Interviewer: The target is a DUF7673 domain-containing protein from Pseudomonadota: MNTAALIQLWNVTQIHQGTSGARAAAGVLLGLYNGSRFPFDLTDLRVLDDSNLEAAMEVMRCDASRCQMEVHAWLNRLTGRHDFGQRFEHLAHEWRRKGKCKREYLDPLSPAHITIAAAAPDDAGDAA

The starting antibody Fv, numbered sequentially along each chain, is: VH: EVQLVQSGAEVKKPGSSVKVSCKASGGSFSTDIFSWVRQAPGQGLEWMGAILPVVDLTNYAQKFQGRVTITADESTSTAYMELSSLRSEDTAVYYCARTEDNSPVLPYWGQGTLVTVSS VL: NFMLTQPHSVSESPGKTVTISCTRSSGDIGDFPVQWYQQRPGSAPTTVIYEDKKRPSGVPDRFSGSIDSSSNSASLTISGLKTEDEADYYCQSGGDIIIQAVFGGGTKLTVL

Structure prediction before any mutation:
């Protein structure tokens, strides 16, 4: 998995709520999380800017070629949290996806939305 | 069963480097986070940095930035911590610790490696 | 840039109950699962509480954890104190950036 791309795509869904880009990013993540419940319309990729489209394509490529962990499990591992499964169900509920949300996972979140701060990409300039 | 076995105690001179190994058994090595934590005599636990081997993702505490290098060898299921430019203040027990699958935090700890820096 | 602050030491008699606090200086303590480690002299730390209040297998139920949002703190409570509980105790939570761990300063428990 390209963890920087995954974090970027997740943060779009949390920062830019109500935009078509955030909806498209949520659609990609939910489709990878559970494609049966949350089918994704590929034409929604067209609303992503170039940077977010690259992130989405990279996440989909990594997940398809070698799925080592589910996307929500990756986010749990990276953040030290354990509630990203529930946060994906909330994401689906917020965007009113045609797939069914699991009601037992819709208890209120605290905070309702989170962004993830990553380490600076490759600290090679600071190794000395 | 998850186990972490570290390399043996070392005595080093100031200005040299040390590389401590941490061999993991059980669990999924590549997808677990391996942290390095040190403890100077009579002091508390101090996080040095960590690695997520599957993507070679590292993060270091600012205090050790530039002196510490954390690596992993998936073929031997072994994590490494190298600390350079050693000083007497680096005398400590160095621990590796490991997360568990799908649980963000139940770290397993190695037995510790005493590194003594003296002239 | 946050700290986990613990009392330096606590003491209590066998059979009694002790509580060790862990206060987060910034950010909400409830956003990051809190772990508690026990360390006896000359030994590696072992986990006694994880994810705020869960006990690993083999840890007795007299060890319990809790979160208090109003004081932005976590607590480790040990009831029915035994002399074997005399140890250093550390809290730990996730940091502000990925794969980071942050430890409290540690608390020395003396059982008199």
């Amino acid at each position: 998995m390209n963890t920087a791309a995954l974090i970027q795509l997740w943060n779009v869904t949390q920062i830019h709520q109500g935009t078509s880009g955030a909806r498209a990013a949520a659609g990609v993540l939910l489709g990878l999380y559970n494609g049966s419940r949350f089918p994704f319309d590929l034409t929604d990729l067209r609303v992503l800017d170039d940077s977010n489209l690259e992130a989405a394509m990279e996440v989909m490529r990594c997940d398809a070629s070698r799925c080592q962990m589910e996307v929500h499990a990756w986010l749990n591992r990276l953040t030290g949290r354990h509630d990203f499964g529930q946060r994906f169900e909330h994401l689906a509920h917020e965007w009113r996806r045609k797939g069914k949300c699991k009601r037992e996972y819709l208890d209120p979140l605290s905070p309702a939305h989170i962004t993830i701060a990553a380490a600076a990409p490759d600290d090679a300039g600071d190794a000395a | 069963e998850v186990q972490l076995v570290q390399s043996g105690a070392e005595v080093k001179k100031p200005g040299s480097s040390v590389k401590v190994s941490c061999k993991a058994s059980g669990g999924s090595f590549s997808t677990d986070i391996f942290s390095w934590v040190r403890q100077a005599p009579g002091q508390g636990l101090e996080w040095m940095g960590a690695i997520l081997p599957v993507v070679d993702l590292t993060n270091y505490a600012q205090k050790f930035q530039g002196r510490v290098t954390i690596t992993a060898d998936e073929s031997t299921s072994t994590a490494y911590m190298e600390l350079s430019s050693l000083r007497s203040e680096d005398t400590a027990v160095y621990y590796c610790a490991r997360t568990e699958d799908n649980s963000p935090v139940l770290p397993y700890w190695g037995q510790g490696t005493l590194v003594t820096v003296s002239s | 840039n946050f700290m986990l602050t613990q009392p330096h030491s606590v003491s209590e008699s066998p059979g009694k109950t002790v509580t060790i606090s862990c206060t987060r200086s910034s950010g909400d303590i409830g956003d990051f699962p809190v772990q508690w480690y026990q360390q006896r002299p000359g030994s590696a730390p072992t986990t006694v509480i994880y994810e705020d209040k869960k006990r690993p297998s083999g840890v007795p139920d007299r060890f319990s954890g809790s979160i208090d949002s109003s004081s932005n703190s976590a607590s480790l409570t040990i009831s029915g104190l035994k002399t074997e509980d005399e140890a250093d105790y550390y809290c730990q939570s996730g940091g502000d950036i990925i794969i980071q761990a942050v430890f409290g300063g540690g608390t020395k428990l003396t059982v008199l």

Designer: Every structure and effect on binding here is computed rather than measured.

Interviewer: The first mutant has heavy-chain V to A at position 55, T to R at 99, D to E at 101 and S to Q at 103. V55 touches target T3, T99 grazes target R77, D101 salt-bridges it, and S103 has no steady partner.

Designer: Predicted affinity is about unchanged, so the start remains the running best. E101 trades the salt bridge for contact with target M69, while R99 makes a backbone hydrogen bond to target R77, perhaps compensating.

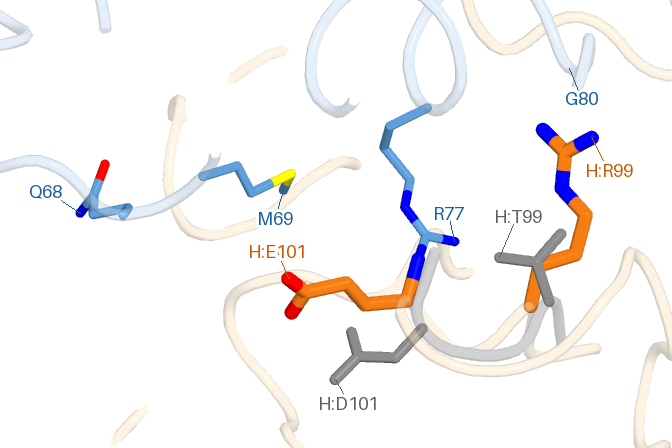
Heavy-chain D to E at 101 and T to R at 99, old side chains gray and new orange, with target M69 and R77 in blue. Dashes in these pictures mark polar contacts in a single prediction; the discussion ignores those that don't recur across predictions.

Interviewer: What about heavy-chain V to H at position 54 and D to Y at 101, with light-chain D to W at 31 and P to E at 33? The originals contact target W74, R77, R81 and H82, respectively.

Designer: Predicted affinity is far lower, and the complex cannot be modelled reliably. Bulkier side chains may crowd the site.

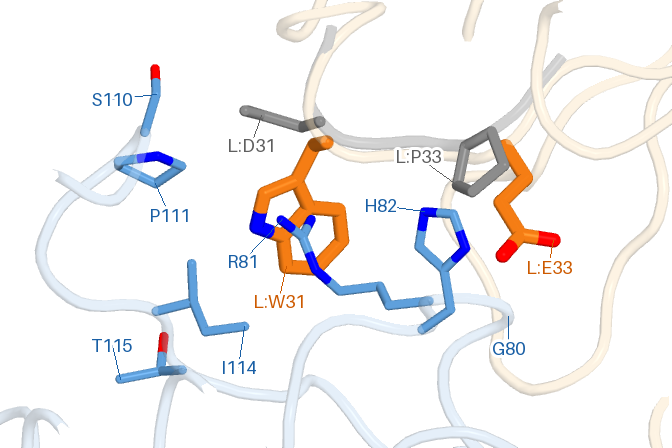
Light-chain D to W at 31 and P to E at 33, near target R81 and H82.

Interviewer: And light-chain I to V at position 98 with I to L at 99? I98 touches target I7, L78 and A118 and pairs backbones with A117; I99 pairs backbones with target L78.

Designer: These are predicted to be harmless, but aren't kept. V98 retains only target L78, and L99 preserves its backbone bond. Similar aliphatic shapes seem tolerable.

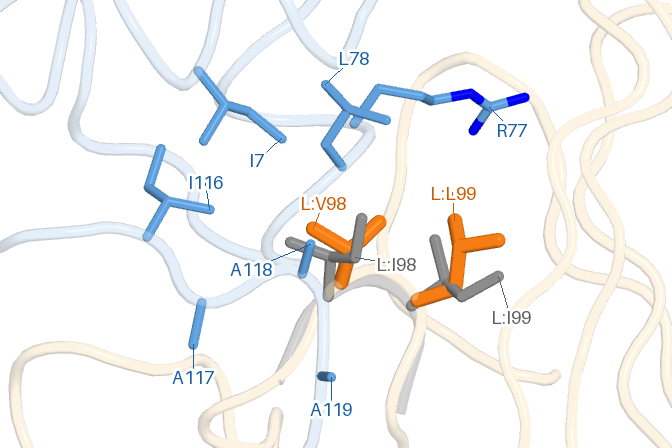
Light-chain I to V at 98 and I to L at 99, beside target I7 and L78.

Interviewer: Take heavy-chain L to Q at position 52, N to M at 59 and E to Q at 100, plus light-chain I to R at 99. L52 skims target W74 and L78, and N59 target A119; E100 and I99 make backbone bonds to target R77 and L78.

Designer: Predicted affinity decreases sharply, leaving no trustworthy placement. Polar side chains may suit the hydrophobic surface around target L78 poorly.

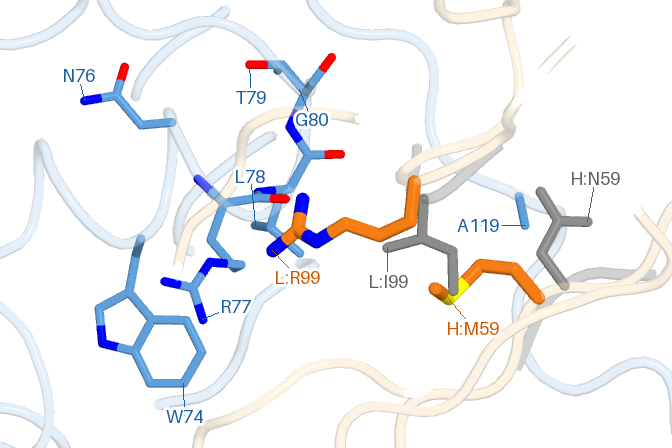
Light-chain I to R at 99 and heavy-chain N to M at 59, with target L78 and A119.

Interviewer: How about light-chain D to M at position 96, which brushes target A117, and I to W at 98, against target I7, L78 and A118?

Designer: The pair is predicted to diminish binding greatly. New contacts are uncertain, but tryptophan may be too large.

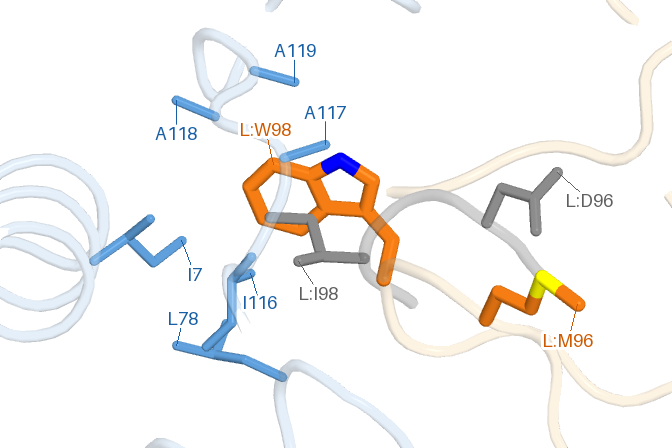
Light-chain I to W at 98 and D to M at 96, near target L78 and A117.

Interviewer: Next come heavy-chain V to W at position 54 and S to G at 103, with light-chain D to I at 31 and I to F at 98. S103 is free; the others meet target W74, R81 and the L78 patch.

Designer: Predicted affinity is much lower, without a dependable structure. Aromatic rings may overfill spaces that suit smaller, branched residues.

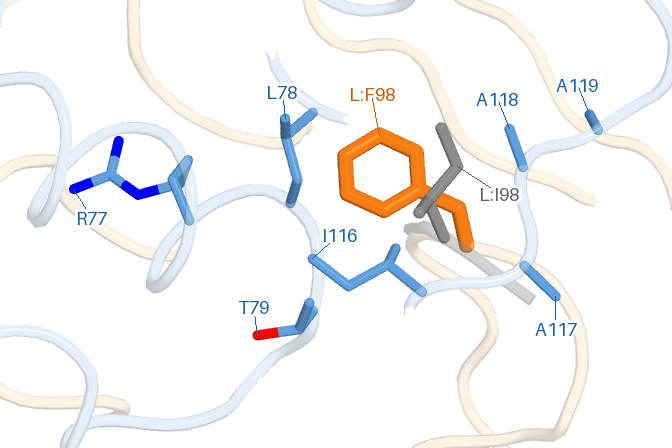
Light-chain I to F at 98, beside target L78 and A118.

Interviewer: Consider heavy-chain T to I at position 31, with light-chain P to D at 33, I to E at 97 and I to V at 98. T31 contacts target M69 and R77, P33 target H82, I97 faintly target A117, and I98 the target's L78 patch.

Designer: This is predicted to be very harmful. No clear arrangement emerges, so contacts cannot explain it.

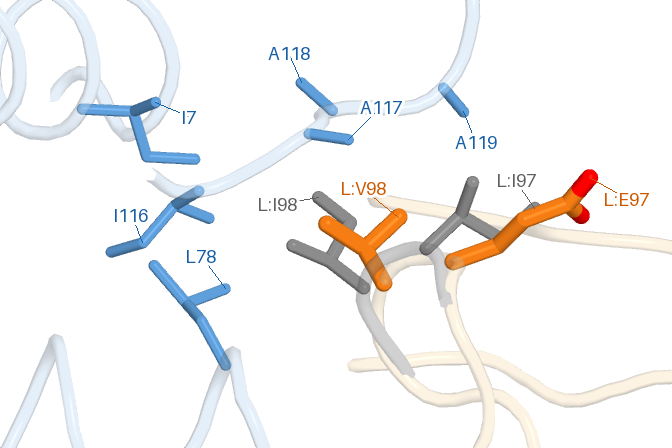
Light-chain I to V at 98 and I to E at 97, with target L78 and A117.

Interviewer: What of heavy-chain L to T at position 57, with light-chain P to S at 33, E to R at 51 and D to M at 96? L57 grazes target T3 and L78, P33 meets target H82, E51 lacks a partner, and D96 brushes target A117.

Designer: Predicted affinity holds level, and the start stays. S33 pairs backbones with target G80, while light-chain G30 and F32 gain backbone bonds to target H82. M96 is tolerated here, casting suspicion on the earlier light-chain W98.

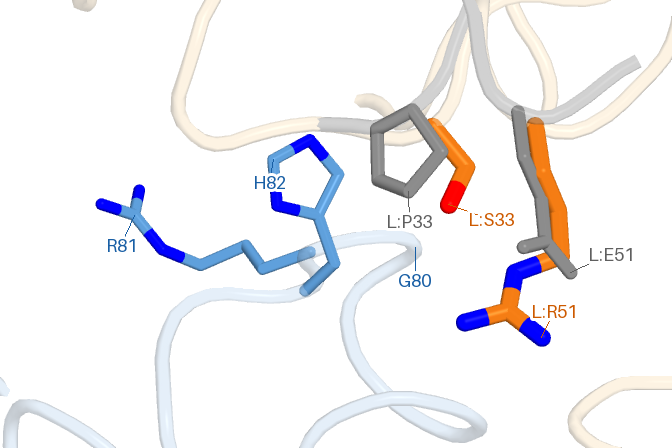
Light-chain P to S at 33 and E to R at 51, near target G80 and H82.

Interviewer: And heavy-chain V to L at position 55, against target T3, with light-chain I to V at 97, just reaching target A117?

Designer: Predicted affinity decreases steeply. With no credible model of the contacts, the cost of such conservative changes is unexplained.

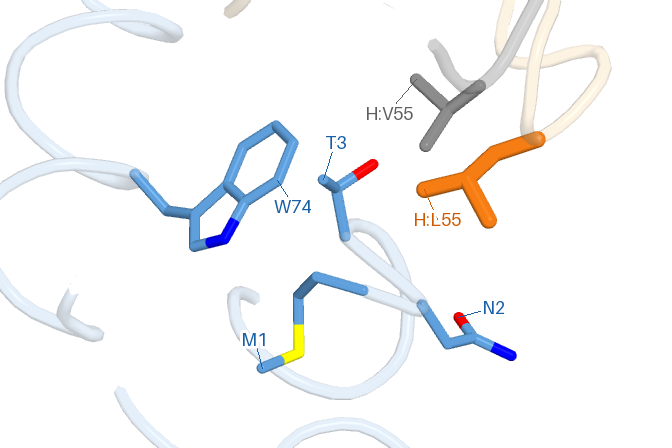
Heavy-chain V to L at 55, beside target T3 and W74.

Interviewer: Now heavy-chain D to E at position 32, L to I at 52 and P to Y at 104, plus light-chain I to N at 98. D32 salt-bridges target R77, L52 and I98 adjoin target L78, and P104 has no stable contact.

Designer: They are predicted to diminish binding severely, with the geometry unresolved. Asparagine may sacrifice hydrophobic packing, though any of the four could contribute.

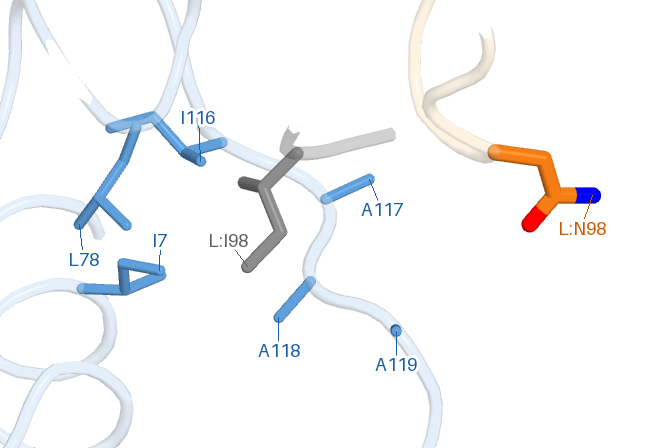
Light-chain I to N at 98, near target I7 and L78.

Interviewer: What about light-chain I to V at position 97 and Q to W at 100? I97 skims target A117, and Q100 touches nothing consistently.

Designer: Predicted affinity is higher, making this the running best. The binder shifts: both residues meet target P121, and W100 also reaches target A124. Heavy-chain N59 bonds to target A120's backbone, heavy-chain Q62 meets target D122, and light-chain N1 target P121. The broad ring plausibly adds packing surface. V97's presence also makes heavy-chain L55 the likelier culprit earlier.

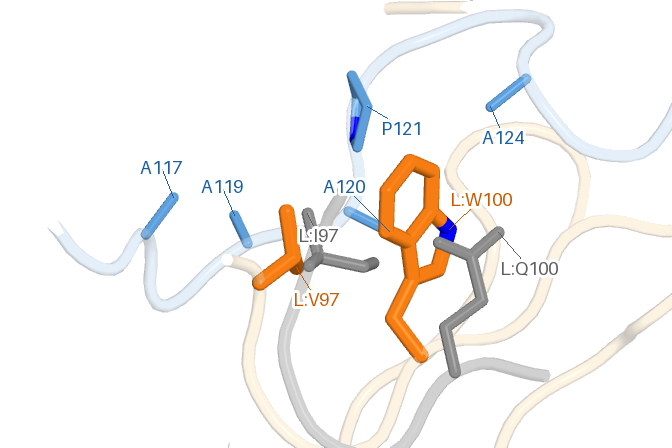
Light-chain I to V at 97 and Q to W at 100, with target P121 and A124.

Interviewer: From there, how do heavy-chain V to Q at position 55 and light-chain D to E at 31 fare? V55 now rests against target W74, and D31 makes a backbone bond to target R81.

Designer: Predicted affinity is far lower, with no reliable placement. Like leucine, glutamine may be too long at 55, where alanine is tolerated.

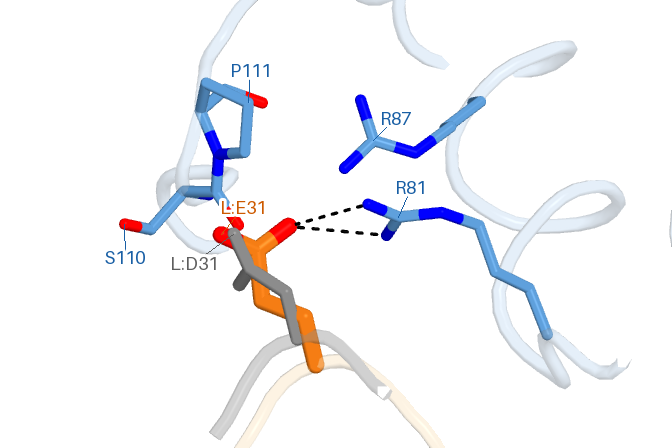
Light-chain D to E at 31, near target R81 and S110.

Interviewer: Take heavy-chain I to G at position 33, L to R at 52, T to S at 99 and E to S at 100. L52 grazes target W74 and L78; the rest border target R77.

Designer: These are predicted to be highly harmful. Contacts are uncertain, but the changes may strip support from target R77 while putting positive charge nearby.

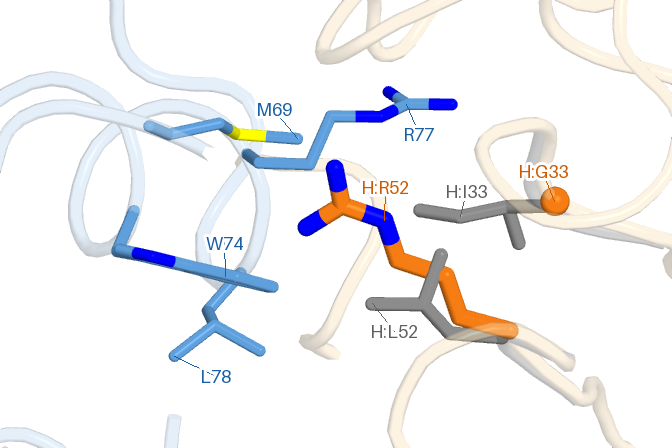
Heavy-chain L to R at 52 and I to G at 33, with target W74 and R77.

Interviewer: And heavy-chain N to D at position 59 with light-chain D to S at 96? N59 bonds to target A120; D96 now salt-bridges target R81, touches I114 and pairs backbones with A117.

Designer: Predicted affinity decreases greatly, and no convincing complex appears. Serine may fall short of target R81, or aspartate may be unable to replace asparagine as a hydrogen-bond donor.

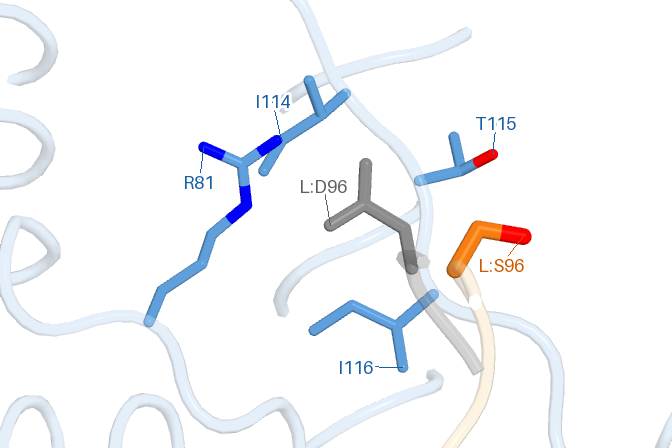
Light-chain D to S at 96, beside target R81 and I114.

Interviewer: Consider heavy-chain D to N at position 32, with light-chain P to D at 33, D to N at 96 and I to V at 98. D32 now only grazes target R77; P33 meets target G80, D96 target R81, I114 and A117, and I98 target A117 and A118.

Designer: This is predicted to boost binding and becomes the running best. N32, D33 and N96 hydrogen-bond to target R77, H82 and R81, respectively, and both backbone bonds to target A117 persist. Heavy-chain L52 and P104 gain packing, while heavy-chain N59 and light-chain F32 lose contacts. Short polar groups may fit well here, though no single change can be credited.

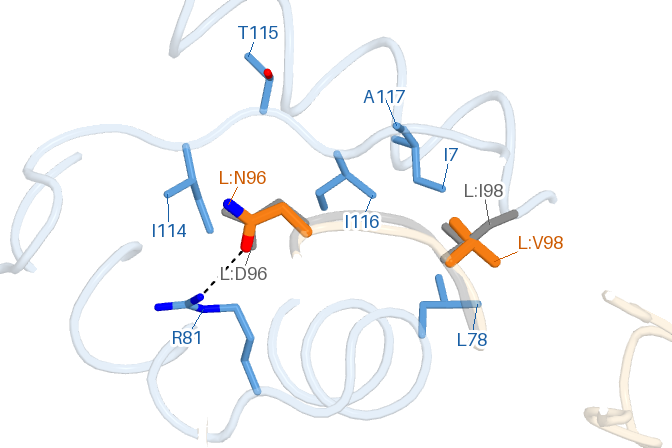
Light-chain D to N at 96 and I to V at 98, with target R81 and A117.

Interviewer: Which design is best overall?

Designer: That one, which also carries light-chain V97 and W100. Its predicted affinity is far higher than the start's, with moderate confidence in the interface: VH: EVQLVQSGAEVKKPGSSVKVSCKASGGSFSTNIFSWVRQAPGQGLEWMGAILPVVDLTNYAQKFQGRVTITADESTSTAYMELSSLRSEDTAVYYCARTEDNSPVLPYWGQGTLVTVSS VL: NFMLTQPHSVSESPGKTVTISCTRSSGDIGDFDVQWYQQRPGSAPTTVIYEDKKRPSGVPDRFSGSIDSSSNSASLTISGLKTEDEADYYCQSGGNVVIWAVFGGGTKLTVL

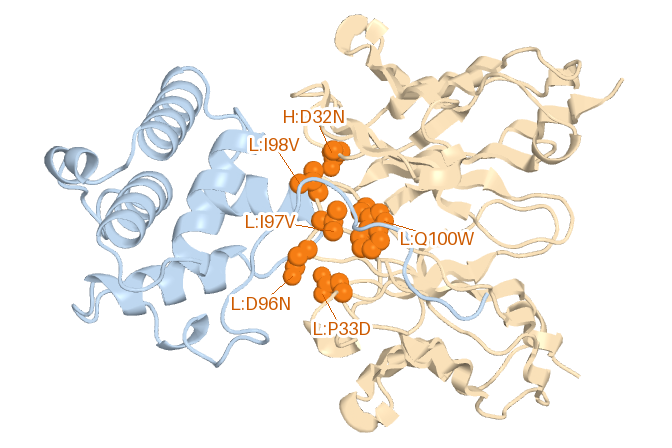
The final complex, target pale blue and binder pale orange, with side chains differing from the start as orange spheres.

Interviewer: What does this target want from a binder?

Designer: The predictions favor surrounding target R77 with hydrogen bonds from heavy-chain T31, N32, E100, D101 and S103, and hydrophobic packing from I33 and L52. Compact heavy-chain V54 and V55 suit target W74. Short polar light-chain D31, D33 and N96, with heavy-chain P104, engage target R81 and H82.

Light-chain positions 96, 98 and 99 pair backbones with target A117 and L78, with aliphatic side chains favored from 97 to 99 and tryptophan at 100, beside target A120. The predictions disfavor aromatics or asparagine at light-chain 98, larger residues at heavy-chain 54 and 55, and replacing heavy-chain L52, although each warning comes from combined changes.